Minibinder design against a DUF305 domain-containing protein

A methionine lay at the middle of the site, its flexible, nonpolar side chain set on a helical face with several small alanines nearby and charged residues to either side. The target was a DUF305 domain-containing protein from Pseudomonadota, and the binder was a helical minibinder of 77 residues. All structures and outcomes here were computed predictions, and none was tested by experiment.

Target sequence: MTKTKTLIATALIASVGGWGAMTLASSHDGHGNHGQIDHGAMHGADHGAQGDIPADASPSTRAYMEANEAMHTGMAIEFTGDADVDFAKGMIPHHEGAIAMAQIVLQHGEDPETRALAMEIIAAQESEIAFLRDWLAARGH

Starting binder sequence: QSLSEVYRRSIDIALNSYKKYGNVDGVFKIGSIIVDQGEYSNLLPEQKEALKEFLKENADKDPEQAEYIKKEIEKNE

At the start, helix 1 of the binder ran along the target from A116 to D134, while helix 2 met target I99, L106, R115, I122 and E126. Both helices leaned on target M119. At each step, a script made one or more mutations in the best design so far. Mutations always refer to the binder.

In step 1, with V6I/S32T, the binder was predicted to hold the target less firmly. Binder V6, on helix 1, had rested against target A116, M119 and E120. With isoleucine there, the pose shifted and the M119 contact went, suggesting that the extra carbon fitted poorly. Binder position 32 made no steady contact either way, though its effect was not tested separately. The starting design was kept.

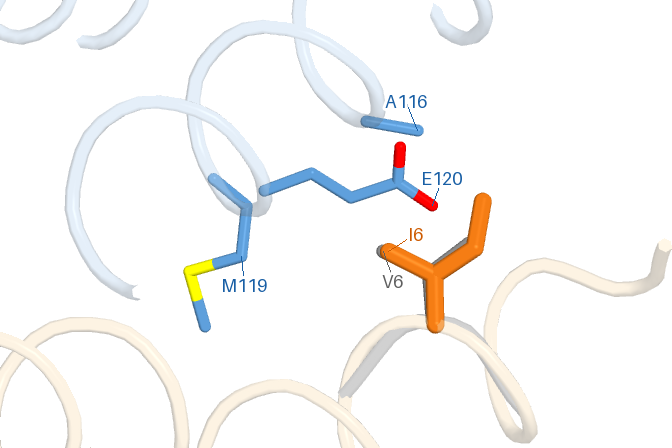
V6I near target A116, M119 and E120, with the old side chain in gray, the new one in orange and target residues in blue. Only one of the repeated predictions is pictured each time, with dashes for its possible hydrogen bonds; the discussion ignores those that don't recur across predictions.

Step 2 looked at G26N/D36G/G38L/Y68F, and the predicted call was greatly reduced binding. On helix 2, binder G26 had grazed target E126 and binder D36 had rested on target I13. Binder Y68 had only brushed that isoleucine, and loop residue G38 had no steady partner. The variant could not be placed reliably on the target. Crowding at position 26 or a helix loosened by the new glycine may have contributed.

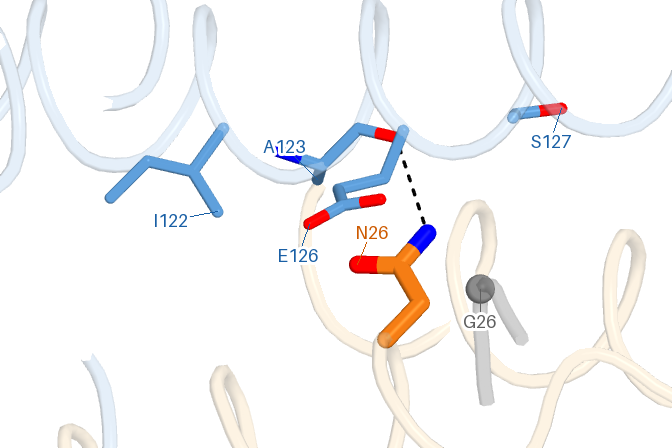
G26N beside target I122, A123, E126 and S127.

What S17H/K29A/I30G/Y68T did in step 3 was sharply reduce predicted binding. Binder K29 had laid its carbon chain on target I99 and I122 and formed a salt bridge with E126, while binder I30 had covered target M119, I122 and A123. Binder S17 had met target S127, and binder Y68 was peripheral. No dependable pose remained. Cutting back two long side chains plausibly stripped helix 2 of its grip, but no mutation was isolated.

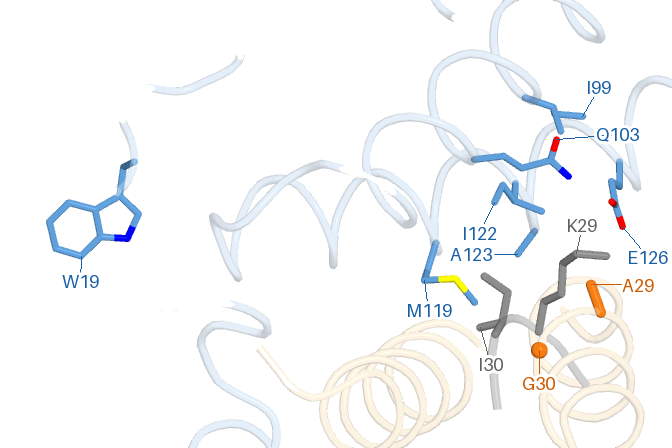
K29A and I30G among target I99, Q103, M119, I122, A123 and E126.

In step 4, modeling suggested that, upon V6H, the binder lost affinity for the target. Valine had fitted against target A116, M119 and E120, whereas the histidine variant had no clear placement. A larger, more polar ring probably suited this snug spot less well.

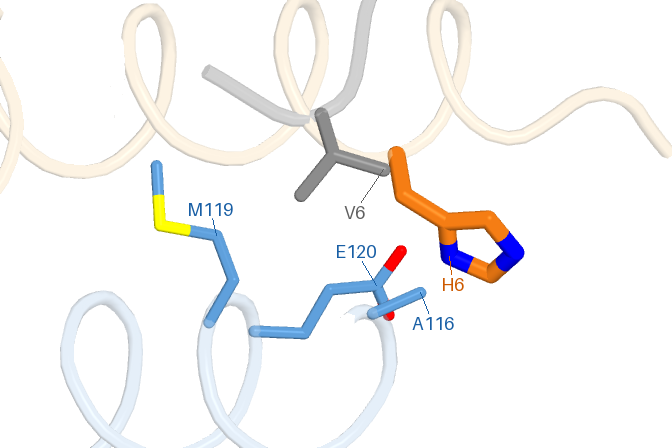
V6H next to target A116, M119 and E120.

With N23F in step 5, the binder was expected to hold the target less firmly. Binder N23, in the loop between helices 1 and 2, had hydrogen-bonded to the backbone of target E126 and lain against A130. The variant's pose was uncertain, so its contacts could not be read, but the aromatic ring may have been too bulky for this turn.

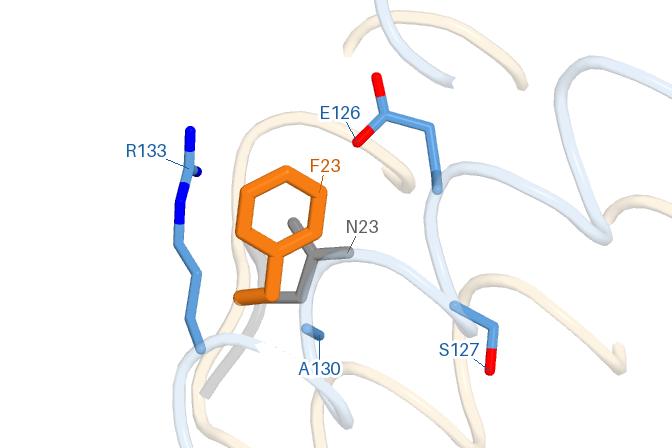
N23F overlaid on the earlier pose, by target E126, S127, A130 and R133.

Step 6 tested L3G/S17Y/K29T/I30Y, and the prediction was much weaker binding. On helix 1, binder L3 and S17 had touched target A116 and S127, respectively. On helix 2, the mutations removed the charge paired with target E126 and put a large ring where isoleucine had fitted against target M119, I122 and A123. Any of these changes might explain why no convincing complex emerged. The starting design remained the best design so far.

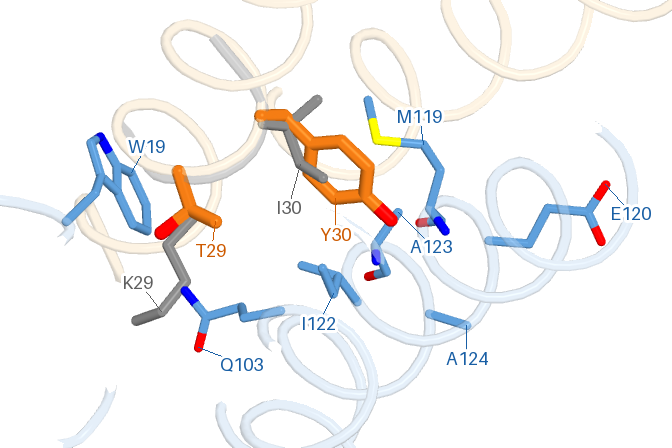
I30Y and K29T overlaid on the earlier pose, near target Q103, M119, I122 and A123.

What Q37D did in step 7 was greatly boost predicted binding. Binder Q37, on helix 2, had hydrogen-bonded to target R115, and aspartate turned that link into a salt bridge. The pose shifted, bringing binder K29 onto target Q103 and binder D25 close to the like-charged target E126. Binder L3 eased off target A116, and binder V6 off target M119. Pairing a negative side chain with the arginine apparently outweighed the costs, and Q37D was carried forward.

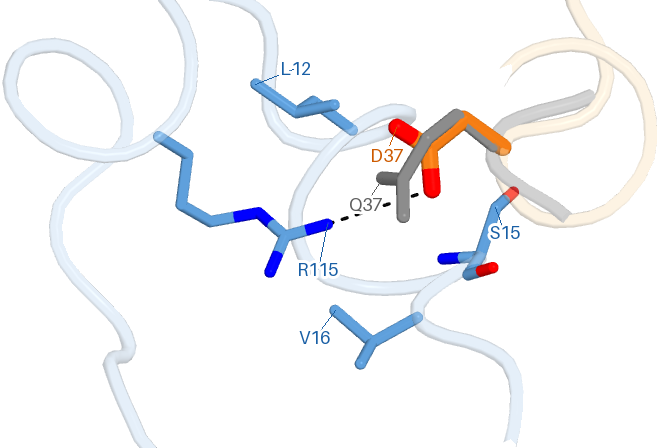
Q37D with target R115, L12, S15 and V16, the earlier binder overlaid on the variant's pose.

In step 8, modeling suggested that, upon G26A/S32K/D37Q/Q65K, the binder lost much of its affinity. The salt bridge to target R115 reverted to a hydrogen bond. Binder A26 pressed on target E126, which glycine had only skimmed, and in the shifted pose binder K29 left target I99 and I122. Binder L3 and V6 recovered their earlier contacts and binder D25 moved away from target E126, evidently without compensating. Neither new lysine found a steady partner. Given step 7, the reversal probably explained part of the loss, and the binder kept D37.

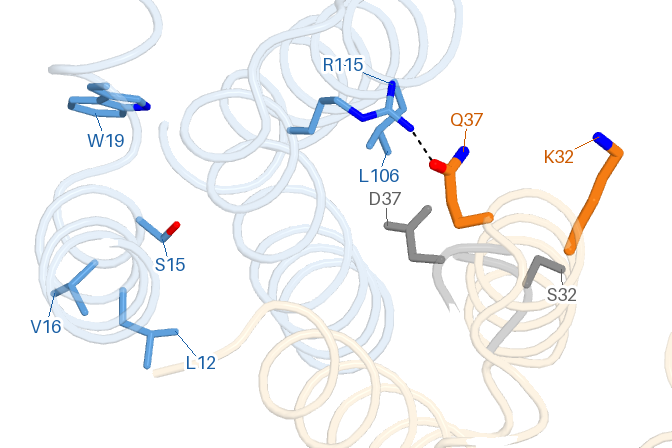
D37Q and S32K near target W19, L106 and R115.

With K29E/I33L in step 9, the binder was predicted to hold the target far less firmly. Binder K29 had spanned target I99, Q103 and I122 and paired with E126, while binder I33 had sat on target L106 and M119. The variant found no reliable pose. Repulsion between the new glutamate and target E126 was a likely cause, although leucine's different branching could also have mattered.

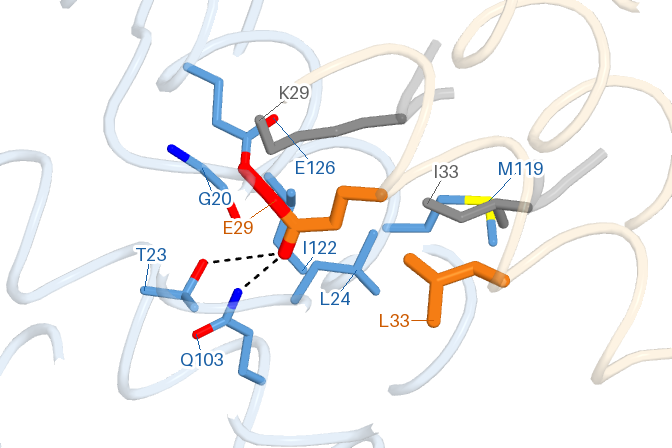
K29E and I33L beside target Q103, M119, I122 and E126.

Step 10 looked at S10A/Q65D, and the predicted call was reduced binding. Binder S10, on helix 1, had nestled against target M119, whereas alanine only grazed M119 and A123. As the pose moved, binder V6 traded target E120 for M119. Binder position 65, on helix 4, made no steady contact before or after, so looser packing at position 10 seemed the likelier explanation.

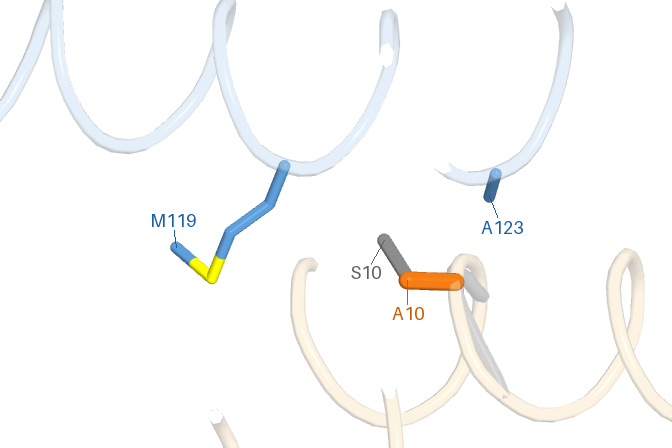
S10A with target M119 and A123, the earlier binder overlaid on the variant's pose.

What N23S/Y40F did in step 11 was boost predicted binding. Serine gave up the asparagine's hydrogen bond to the target E126 backbone and only brushed A130. Binder position 40, also in a loop, had no steady target contact as either residue. The pose shifted, but the contacts did not explain the gain or show which mutation produced it. Both joined Q37D in the best design so far.

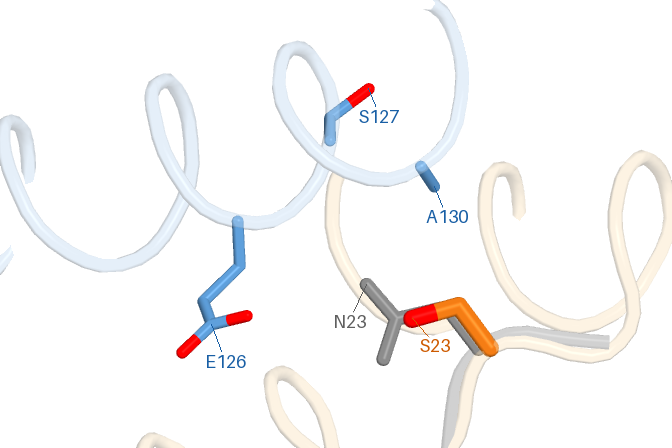
N23S next to target E126, S127 and A130.

In step 12, modeling suggested that, upon G26R, the binder lost a great deal of affinity. Binder G26 had lain just within reach of target E126, and the arginine variant could not be placed with confidence. Although arginine can pair with glutamate, there was probably too little room for it where helix 2 passed so close to the target.

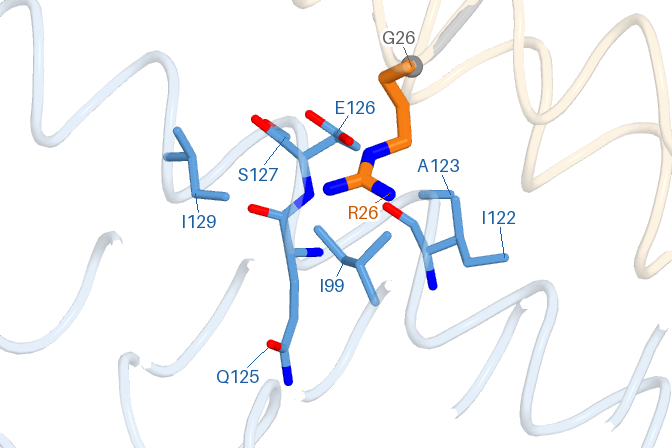
G26R overlaid on the earlier pose, among target I99, I122, A123 and E126.

With S17N/D25E/I30A/D37E in step 13, the binder was expected to hold the target much less firmly. Binder S17 had touched target S127, and binder I30 had covered target I122 and A123. The two acid swaps kept their charge but lengthened the side chains near target E126 and R115. With no trustworthy pose, lost nonpolar packing at position 30 could not be told apart from a poor fit of the longer residues.

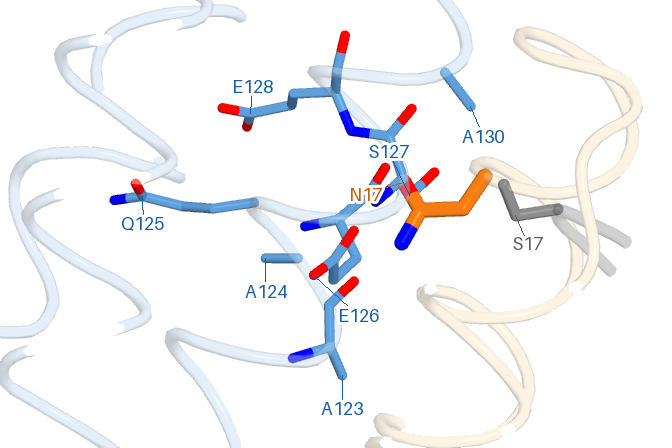
S17N overlaid on the earlier pose, near target A123, A124, S127 and A130.

Step 14 tested V6Y, and the prediction was weaker binding. In the best design so far, binder V6 again touched target A116, M119 and E120. Tyrosine kept A116 and E120 but lost M119, and the shifted pose brought binder L3 onto target P112. As with isoleucine and histidine, a side chain larger than valine seemed to fit less well.

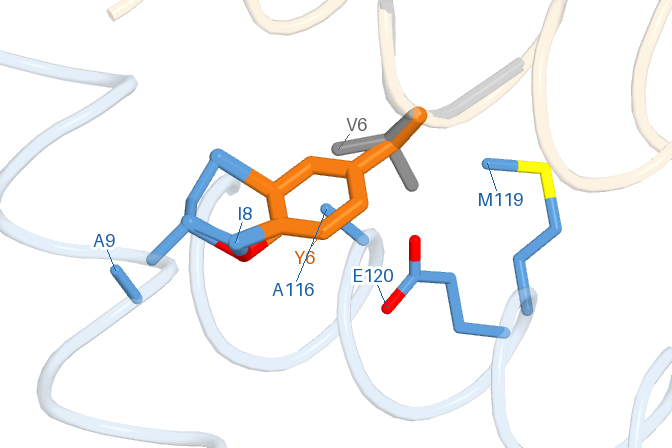
V6Y with target A116, M119 and E120, the earlier binder overlaid on the variant's pose.

What R9K/I13R/Y21N/I30Q did in step 15 was sharply reduce predicted binding. Along helix 1, binder R9 had formed a salt bridge with target E120, binder I13 had covered target A123, and binder Y21 had lain across target A130, F131 and D134. Binder I30 had met target I122 and A123. The variant had no dependable placement, plausibly because polar or charged groups replaced so much nonpolar surface, though the individual effects were not separated.

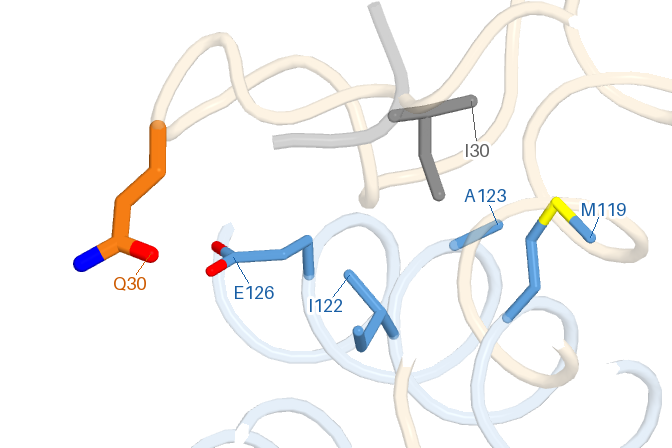
I30Q overlaid on the earlier pose, by target M119, I122, A123 and E126.

In step 16, modeling suggested that, upon L3M/S10T/N16E/K48Q, the binder gained affinity for the target. Binder M3 settled on target A116, which leucine had only grazed. Binder T10 kept serine's contact with target M119 and also reached E120 and A123. Binder positions 16 and 48 had no steady target contact before or after. Fuller packing along helix 1 was a reasonable explanation, though no single mutation could be credited. All four were kept.

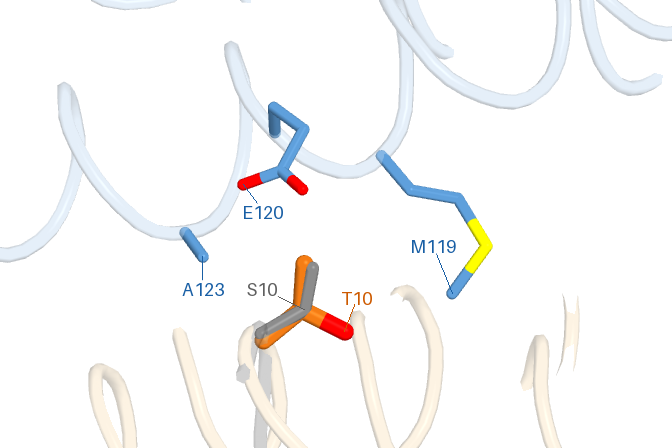
S10T beside target M119, E120 and A123.

The best design overall came from step 16 and carried L3M/S10T/N16E/N23S/Q37D/Y40F/K48Q. It was predicted to bind far better than the starting design, with a confidently modeled interface.

Final binder sequence: QSMSEVYRRTIDIALESYKKYGSVDGVFKIGSIIVDDGEFSNLLPEQQEALKEFLKENADKDPEQAEYIKKEIEKNE

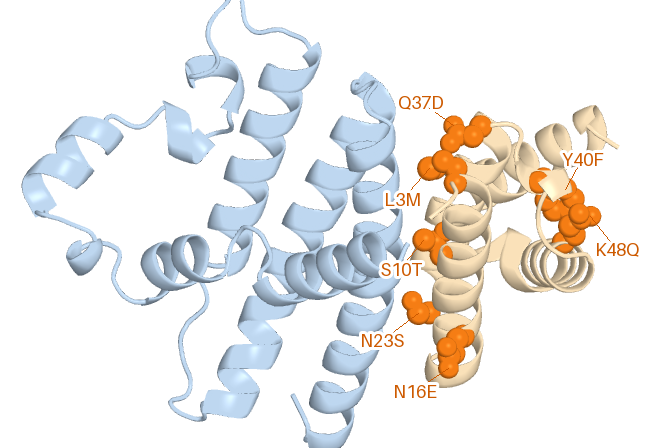
The whole final complex, with the target in pale blue, the binder in pale orange and side chains that differ from the start as orange spheres.

Overall, the predictions favored a close-fitting, largely nonpolar cover over target A116, M119, I122 and A123, supplied by binder M3, V6, Y7, T10, I13, I30 and I33. Binder S17 and the aromatic Y21 extended the interface from target S127 to D134. Around this core they favored complementary charges, with binder D37 against target R115, binder R9 against target E120, and the long binder K29 against target E126. Aspartate at position 37 was the only gain traced to a single mutation. Methionine at 3, threonine at 10 and serine at 23 were favored only as parts of combinations.

The predictions disfavored side chains larger than valine at binder position 6, phenylalanine at 23, and replacing glycine at 26, most clearly with arginine. Every variant that changed binder K29 or I30 also fared far worse, although always alongside other mutations. The modeled preference was therefore to keep the lysine and the branched nonpolar residues on helix 2, leave the tight positions small, and offer target R115 a short acidic partner.